Our target is a DUF4440 domain-containing protein.

Here is its sequence: MKKLLLLFCILLTINAISQTEAADKEAILSVLKTQEKAWNQNDLEGFMQGYWKSDSLKFYGSKGVTNGWQKTLDNYRKGYPSKEYTGTLSFTIEAITKIEDDSYYVMGQFHLVRDVGNANGVFLIIFRKIEGEWKVIADLSC

And here is the 76-residue minibinder we start from: SEEEHEEIEAFIERMEAIAEELLRGVIEEAAGEDPSEEQEAENEAFLERLLVSFRREMRPMLRRYRARNGGAPLSQ

Every structure we discuss is a prediction, and every effect on binding is computed from those models rather than measured.

Our first step is the binder swap Y65I, which is predicted to bind better than the starting design. On helix 2, the tyrosine lies against target Q109, N120, G121 and V122 and hydrogen bonds to the backbone of N120. Isoleucine gives up that bond and V122 but keeps the rest. Among other shifts, binder L23 and L50 now meet target Y105, so a smaller side chain may let the helices settle more comfortably. This variant becomes the reference, the best design so far, on which we make the next swap.

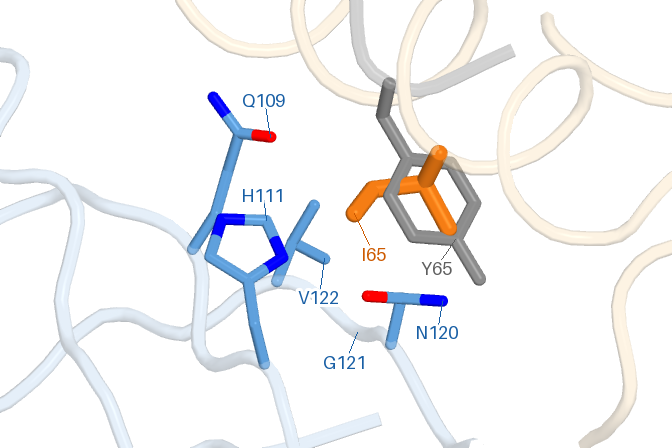
Y65I near target Q109, N120, G121 and V122, with the old side chain in gray, the new one in orange and the target's residues in blue. Here and below, any dashes link polar atoms that lie close in one sampled model; a bond that most other predictions lack is treated as absent in the text.

M61F, when placed in the reference, shifts predicted binding sharply for the worse. The methionine, also on helix 2, nestles among target E94, M107, G108 and Q109. With phenylalanine, the binder has no reliable placement, so there are no new contacts to inspect. A flexible chain can plausibly follow this strand surface where a rigid ring cannot. We keep M61.

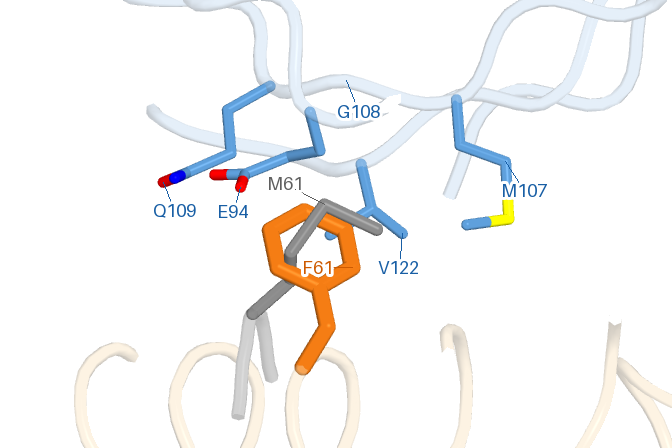
M61F among target E94, M107, G108, Q109 and V122.

Let's talk about L22F. It badly hurts predicted binding. From helix 1, the leucine rests against target Y60 and A138, an aromatic ring and a small nonpolar side chain. The phenylalanine variant cannot be positioned with any certainty. Both residues are hydrophobic, which suggests that leucine's particular shape matters here. The reference stands.

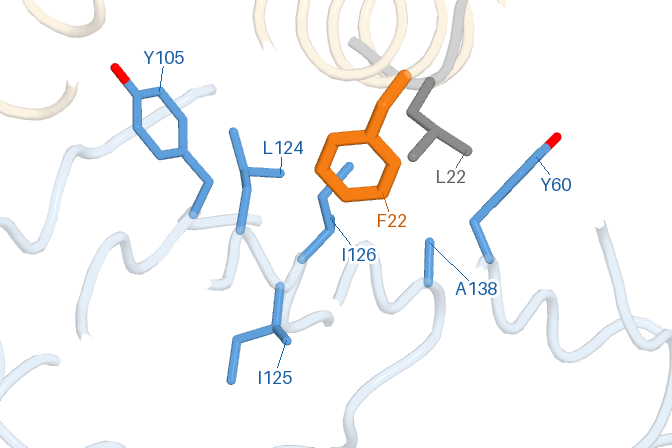
L22F, laid onto the earlier design's pose, near target Y60, L124, I126 and A138.

Our calculations indicate that F11Y strongly disfavors complex formation. The phenylalanine on helix 1 touches target C142, while the tyrosine variant yields no trustworthy arrangement of the two proteins. The swap adds only a hydroxyl, which may be crowded or buried without a hydrogen-bonding partner. F11 stays.

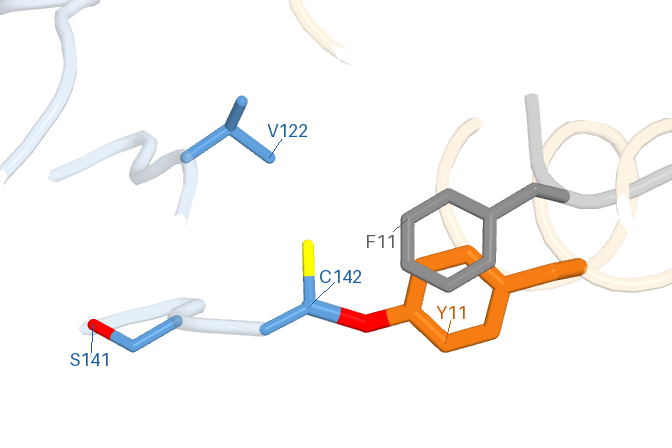
F11Y beside target V122, S141 and C142.

The A30Y variant's predicted affinity sinks far below that of the reference. This helix 1 alanine sits against target E100, and with tyrosine the model cannot settle on a bound position. Where a methyl group already reaches the target, there is probably little room for a large ring. We keep the alanine.

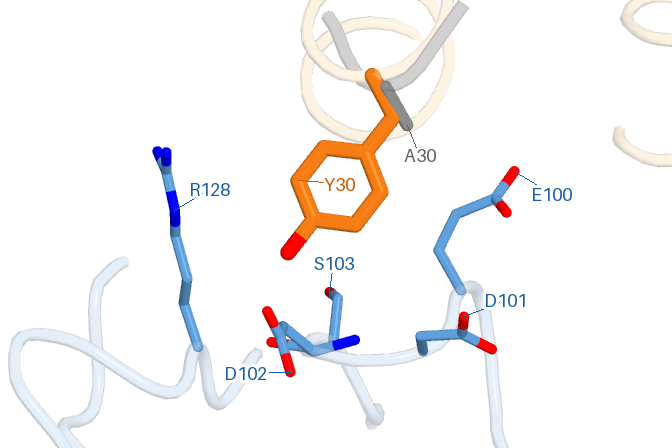
A30Y with target E100, D101, D102, S103 and R128.

The computed outcome of L22M is a greatly destabilized complex. In place of leucine's contacts with target Y60 and A138, we get a binder whose location is uncertain. Methionine is about as large as leucine, so bulk alone cannot explain both this step and L22F. The site seems to prefer a compact, branched side chain, and L22 remains.

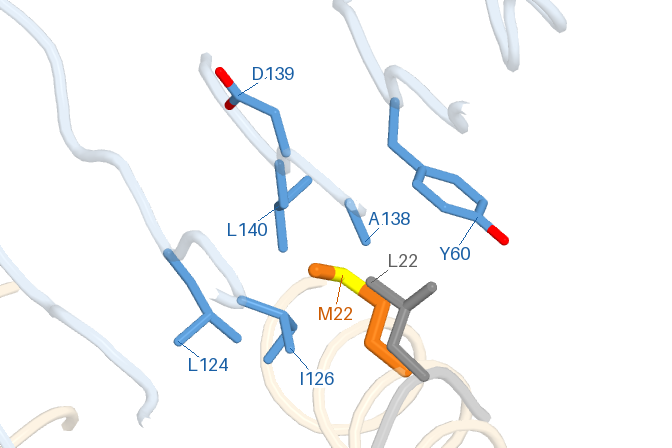
L22M near target Y60, I126, A138 and L140.

Versus the reference, F46H is predicted to bind better. The phenylalanine on helix 2 leans on target I99. Histidine preserves that contact and adds a hydrogen bond to the backbone of the same residue. The likely benefit is a ring that can both cover a nonpolar side chain and satisfy a polar group on the strand. Elsewhere, binder M61 reaches target V122, and binder E57 no longer sits close to the like charge of target E94. We carry F46H forward with Y65I.

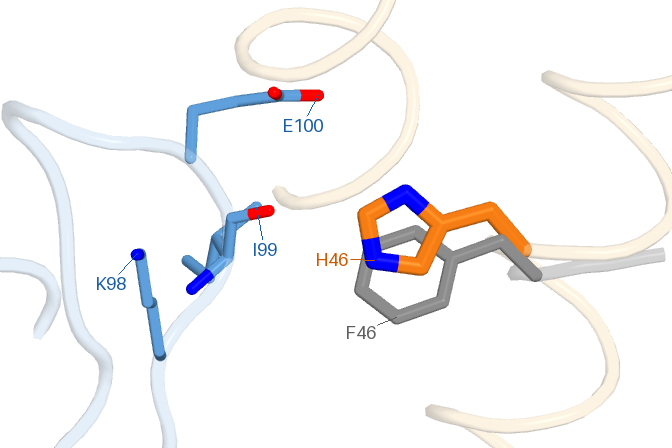
F46H alongside target K98, I99 and E100.

Placing M15K in this new reference brings a large unfavorable shift in modelled binding. The methionine on helix 1 fits against target V122, L140 and C142, of which lysine retains only C142. Putting a charge on this nonpolar patch probably costs favorable interactions with water and returns little. Helix 2 changes too, with binder N69 losing its hydrogen bond to target N120. We stay with methionine.

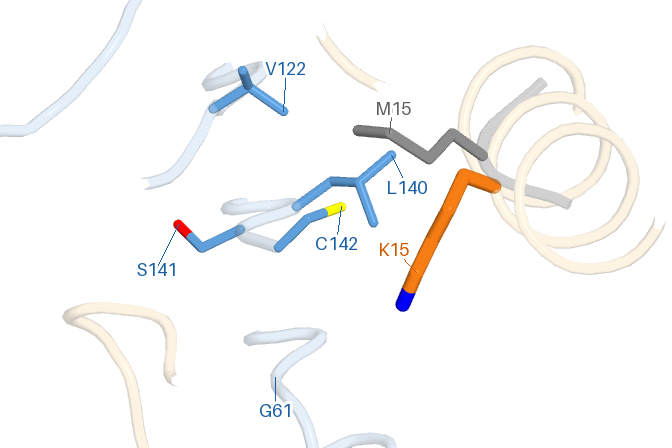
M15K facing target V122, L140, S141 and C142.

Let's turn to E57S. It hardly changes predicted binding. The glutamate on helix 2 hydrogen bonds to target Y105, whereas the shorter serine touches target M107. Either the exchange is about even or the bond contributes little, as often happens when water can compete for it. With nothing gained, the reference keeps E57.

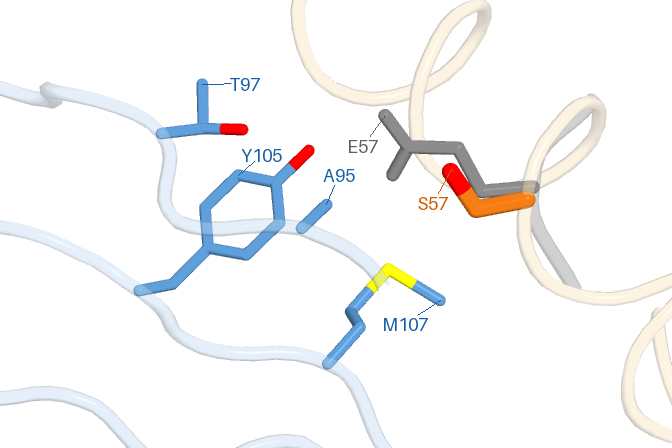
E57S near target A95, T97, Y105 and M107.

According to our calculations, V26Y weighs heavily against forming the complex. The valine on helix 1 tucks against target I99 and I126, a meeting of branched, nonpolar side chains. Tyrosine leaves us without a dependable model of the interface. It is presumably too long for the space that valine fills, and we drop the swap.

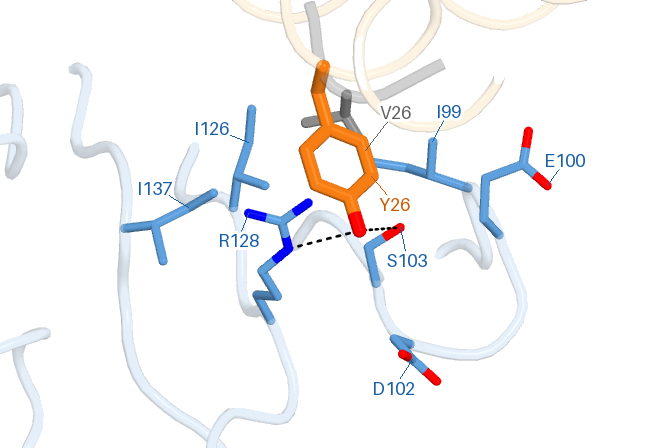
V26Y among target I99, E100, S103, I126 and R128.

For I27H, affinity is expected to fall far below the reference's. The isoleucine on helix 1 only grazes target I99 and E100, while histidine presses against E100 and hydrogen bonds to it. These contacts do not explain the loss, though they show that an added hydrogen bond need not mean a better design. I27 is retained.

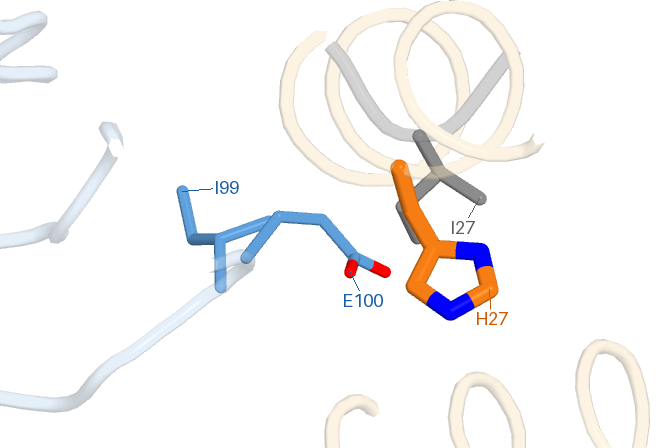
I27H next to target I99 and E100.

The predicted outcome of A17P is a more stable complex. Neither alanine nor proline makes lasting contact with the target from this spot on helix 1. The changes appear on helix 2, where the backbone of binder F54 gains a hydrogen bond to target Y105, and binder E57 meets target A95 and bonds to target T97. Meanwhile, binder M58 and L62 lose touch with target V122, and binder I65 with target N120. Proline tends to bend or break a helix, so it may alter how the whole binder sits, but the cause is uncertain. A17P joins Y65I and F46H in the reference.

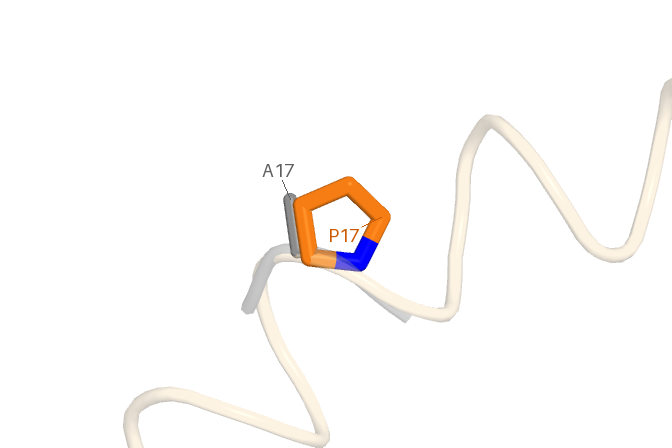
A17P on the binder, with no target residue near enough to be drawn.

Compared with the updated reference, F54V is predicted to bind about equally well. The phenylalanine on helix 2 covers target M107 and L124. Valine reaches both and also touches target Y105, although the backbone hydrogen bond to that tyrosine disappears. This patch appears to accept nonpolar side chains of quite different sizes. We continue with F54.

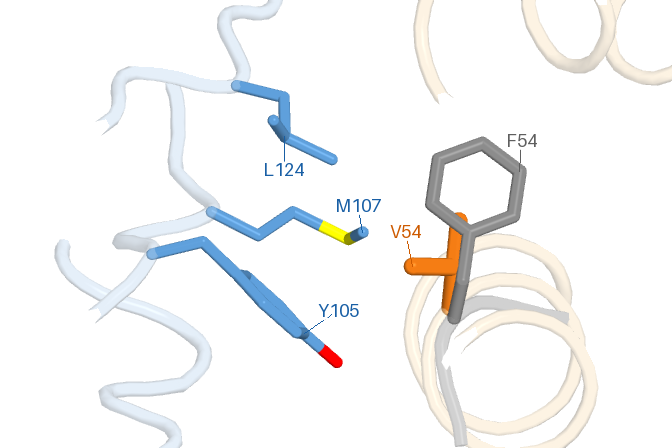
F54V opposite target Y105, M107 and L124.

R68L, when introduced into the reference, leaves computed binding roughly where it was. The arginine, late in helix 2, hydrogen bonds to target Q109, while leucine lies against target N120. Binder M58 and L62 return to target V122, but the hydrogen bonds from binder F54 and E57 to target Y105 and T97, respectively, are lost. The added packing may simply offset the missing polar contacts. R68 stays.

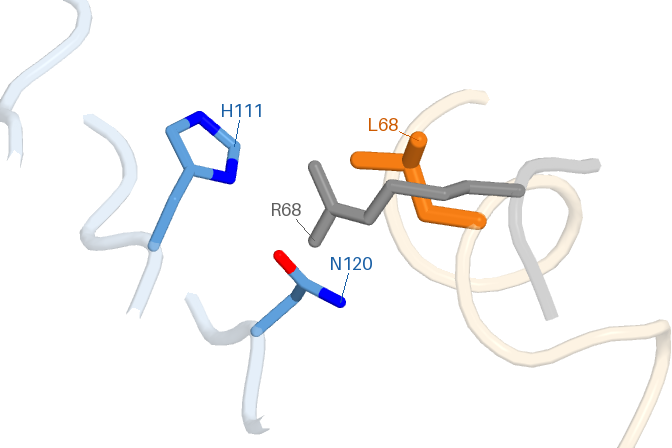
R68L near target H111 and N120, with the old binder laid onto the new pose.

Let's consider L22W. It does severe harm to predicted binding. Tryptophan keeps leucine's partners, target Y60 and A138, and extends to target K58, D139 and L140. However, binder M15 loses target V122, and both binder L23 and the backbone of binder F54 lose their links to target Y105. The broad ring may win local contact at the expense of the overall fit. As with phenylalanine and methionine, leucine's shape seems hard to replace, and we keep it.

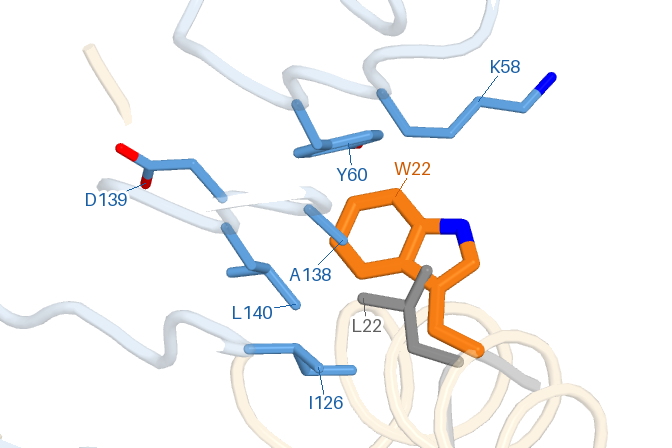
L22W with target K58, Y60, A138, D139 and L140.

Our calculations find A19D highly unfavorable for complex formation. The alanine on helix 1 makes only glancing contact with target L124 and L140. Aspartate reaches target L124 and Y105 and hydrogen bonds to the tyrosine. That bond probably cannot repay the cost of burying a negative charge beside leucines. The reference is unchanged.

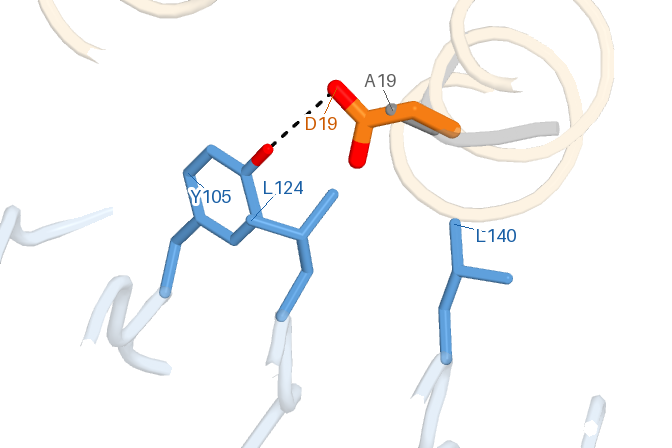
A19D beside target Y105, L124 and L140.

The best design overall therefore carries Y65I, F46H and A17P, and it is predicted to bind far better than the start.

Its sequence is: SEEEHEEIEAFIERMEPIAEELLRGVIEEAAGEDPSEEQEAENEAHLERLLVSFRREMRPMLRRIRARNGGAPLSQ

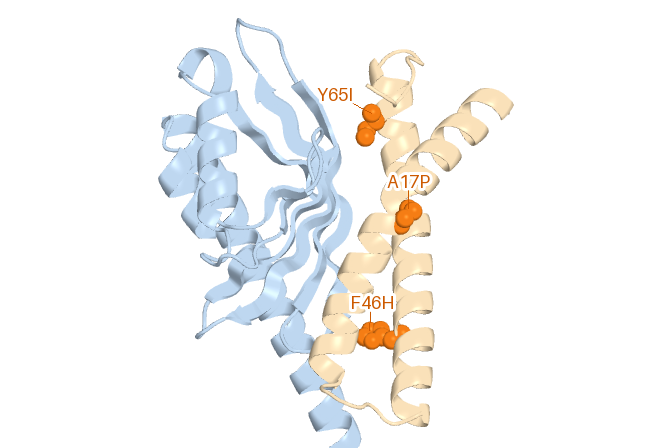
The whole final complex, with the target in pale blue, the binder in pale orange and the side chains changed by A17P, F46H and Y65I as orange spheres.

So what does this target want from a binder? The predictions favor closely fitted nonpolar side chains laid across its strands. On helix 1, that means phenylalanine at 11 and methionine at 15 over target V122 and C142, leucine at 22 against target Y60 and A138, and valine at 26 by target I99 and I126. Alanine is preferred to the alternatives tried at binder positions 19 and 30, as is isoleucine at 27.

On helix 2, the models favor a flexible methionine at 61 over target M107 through Q109, isoleucine rather than tyrosine at 65, and a histidine at 46 that bonds to the backbone of target I99. Binder positions 54, 57 and 68 each tolerate the swap tried, while proline at 17, back on helix 1, seems to help indirectly and may not transfer to another scaffold. Modelled salt bridges also join binder E29 to target R128 and binder R64 to target E94, though no step tests them.

The predictions argue against aromatic rings at binder positions 22, 26, 30 and 61, methionine at 22, an added hydroxyl at 11, histidine at 27, and charge at 15 or 19. Above all, they favor preserving the nonpolar fit, even when a swap offers a new hydrogen bond or a broader contact.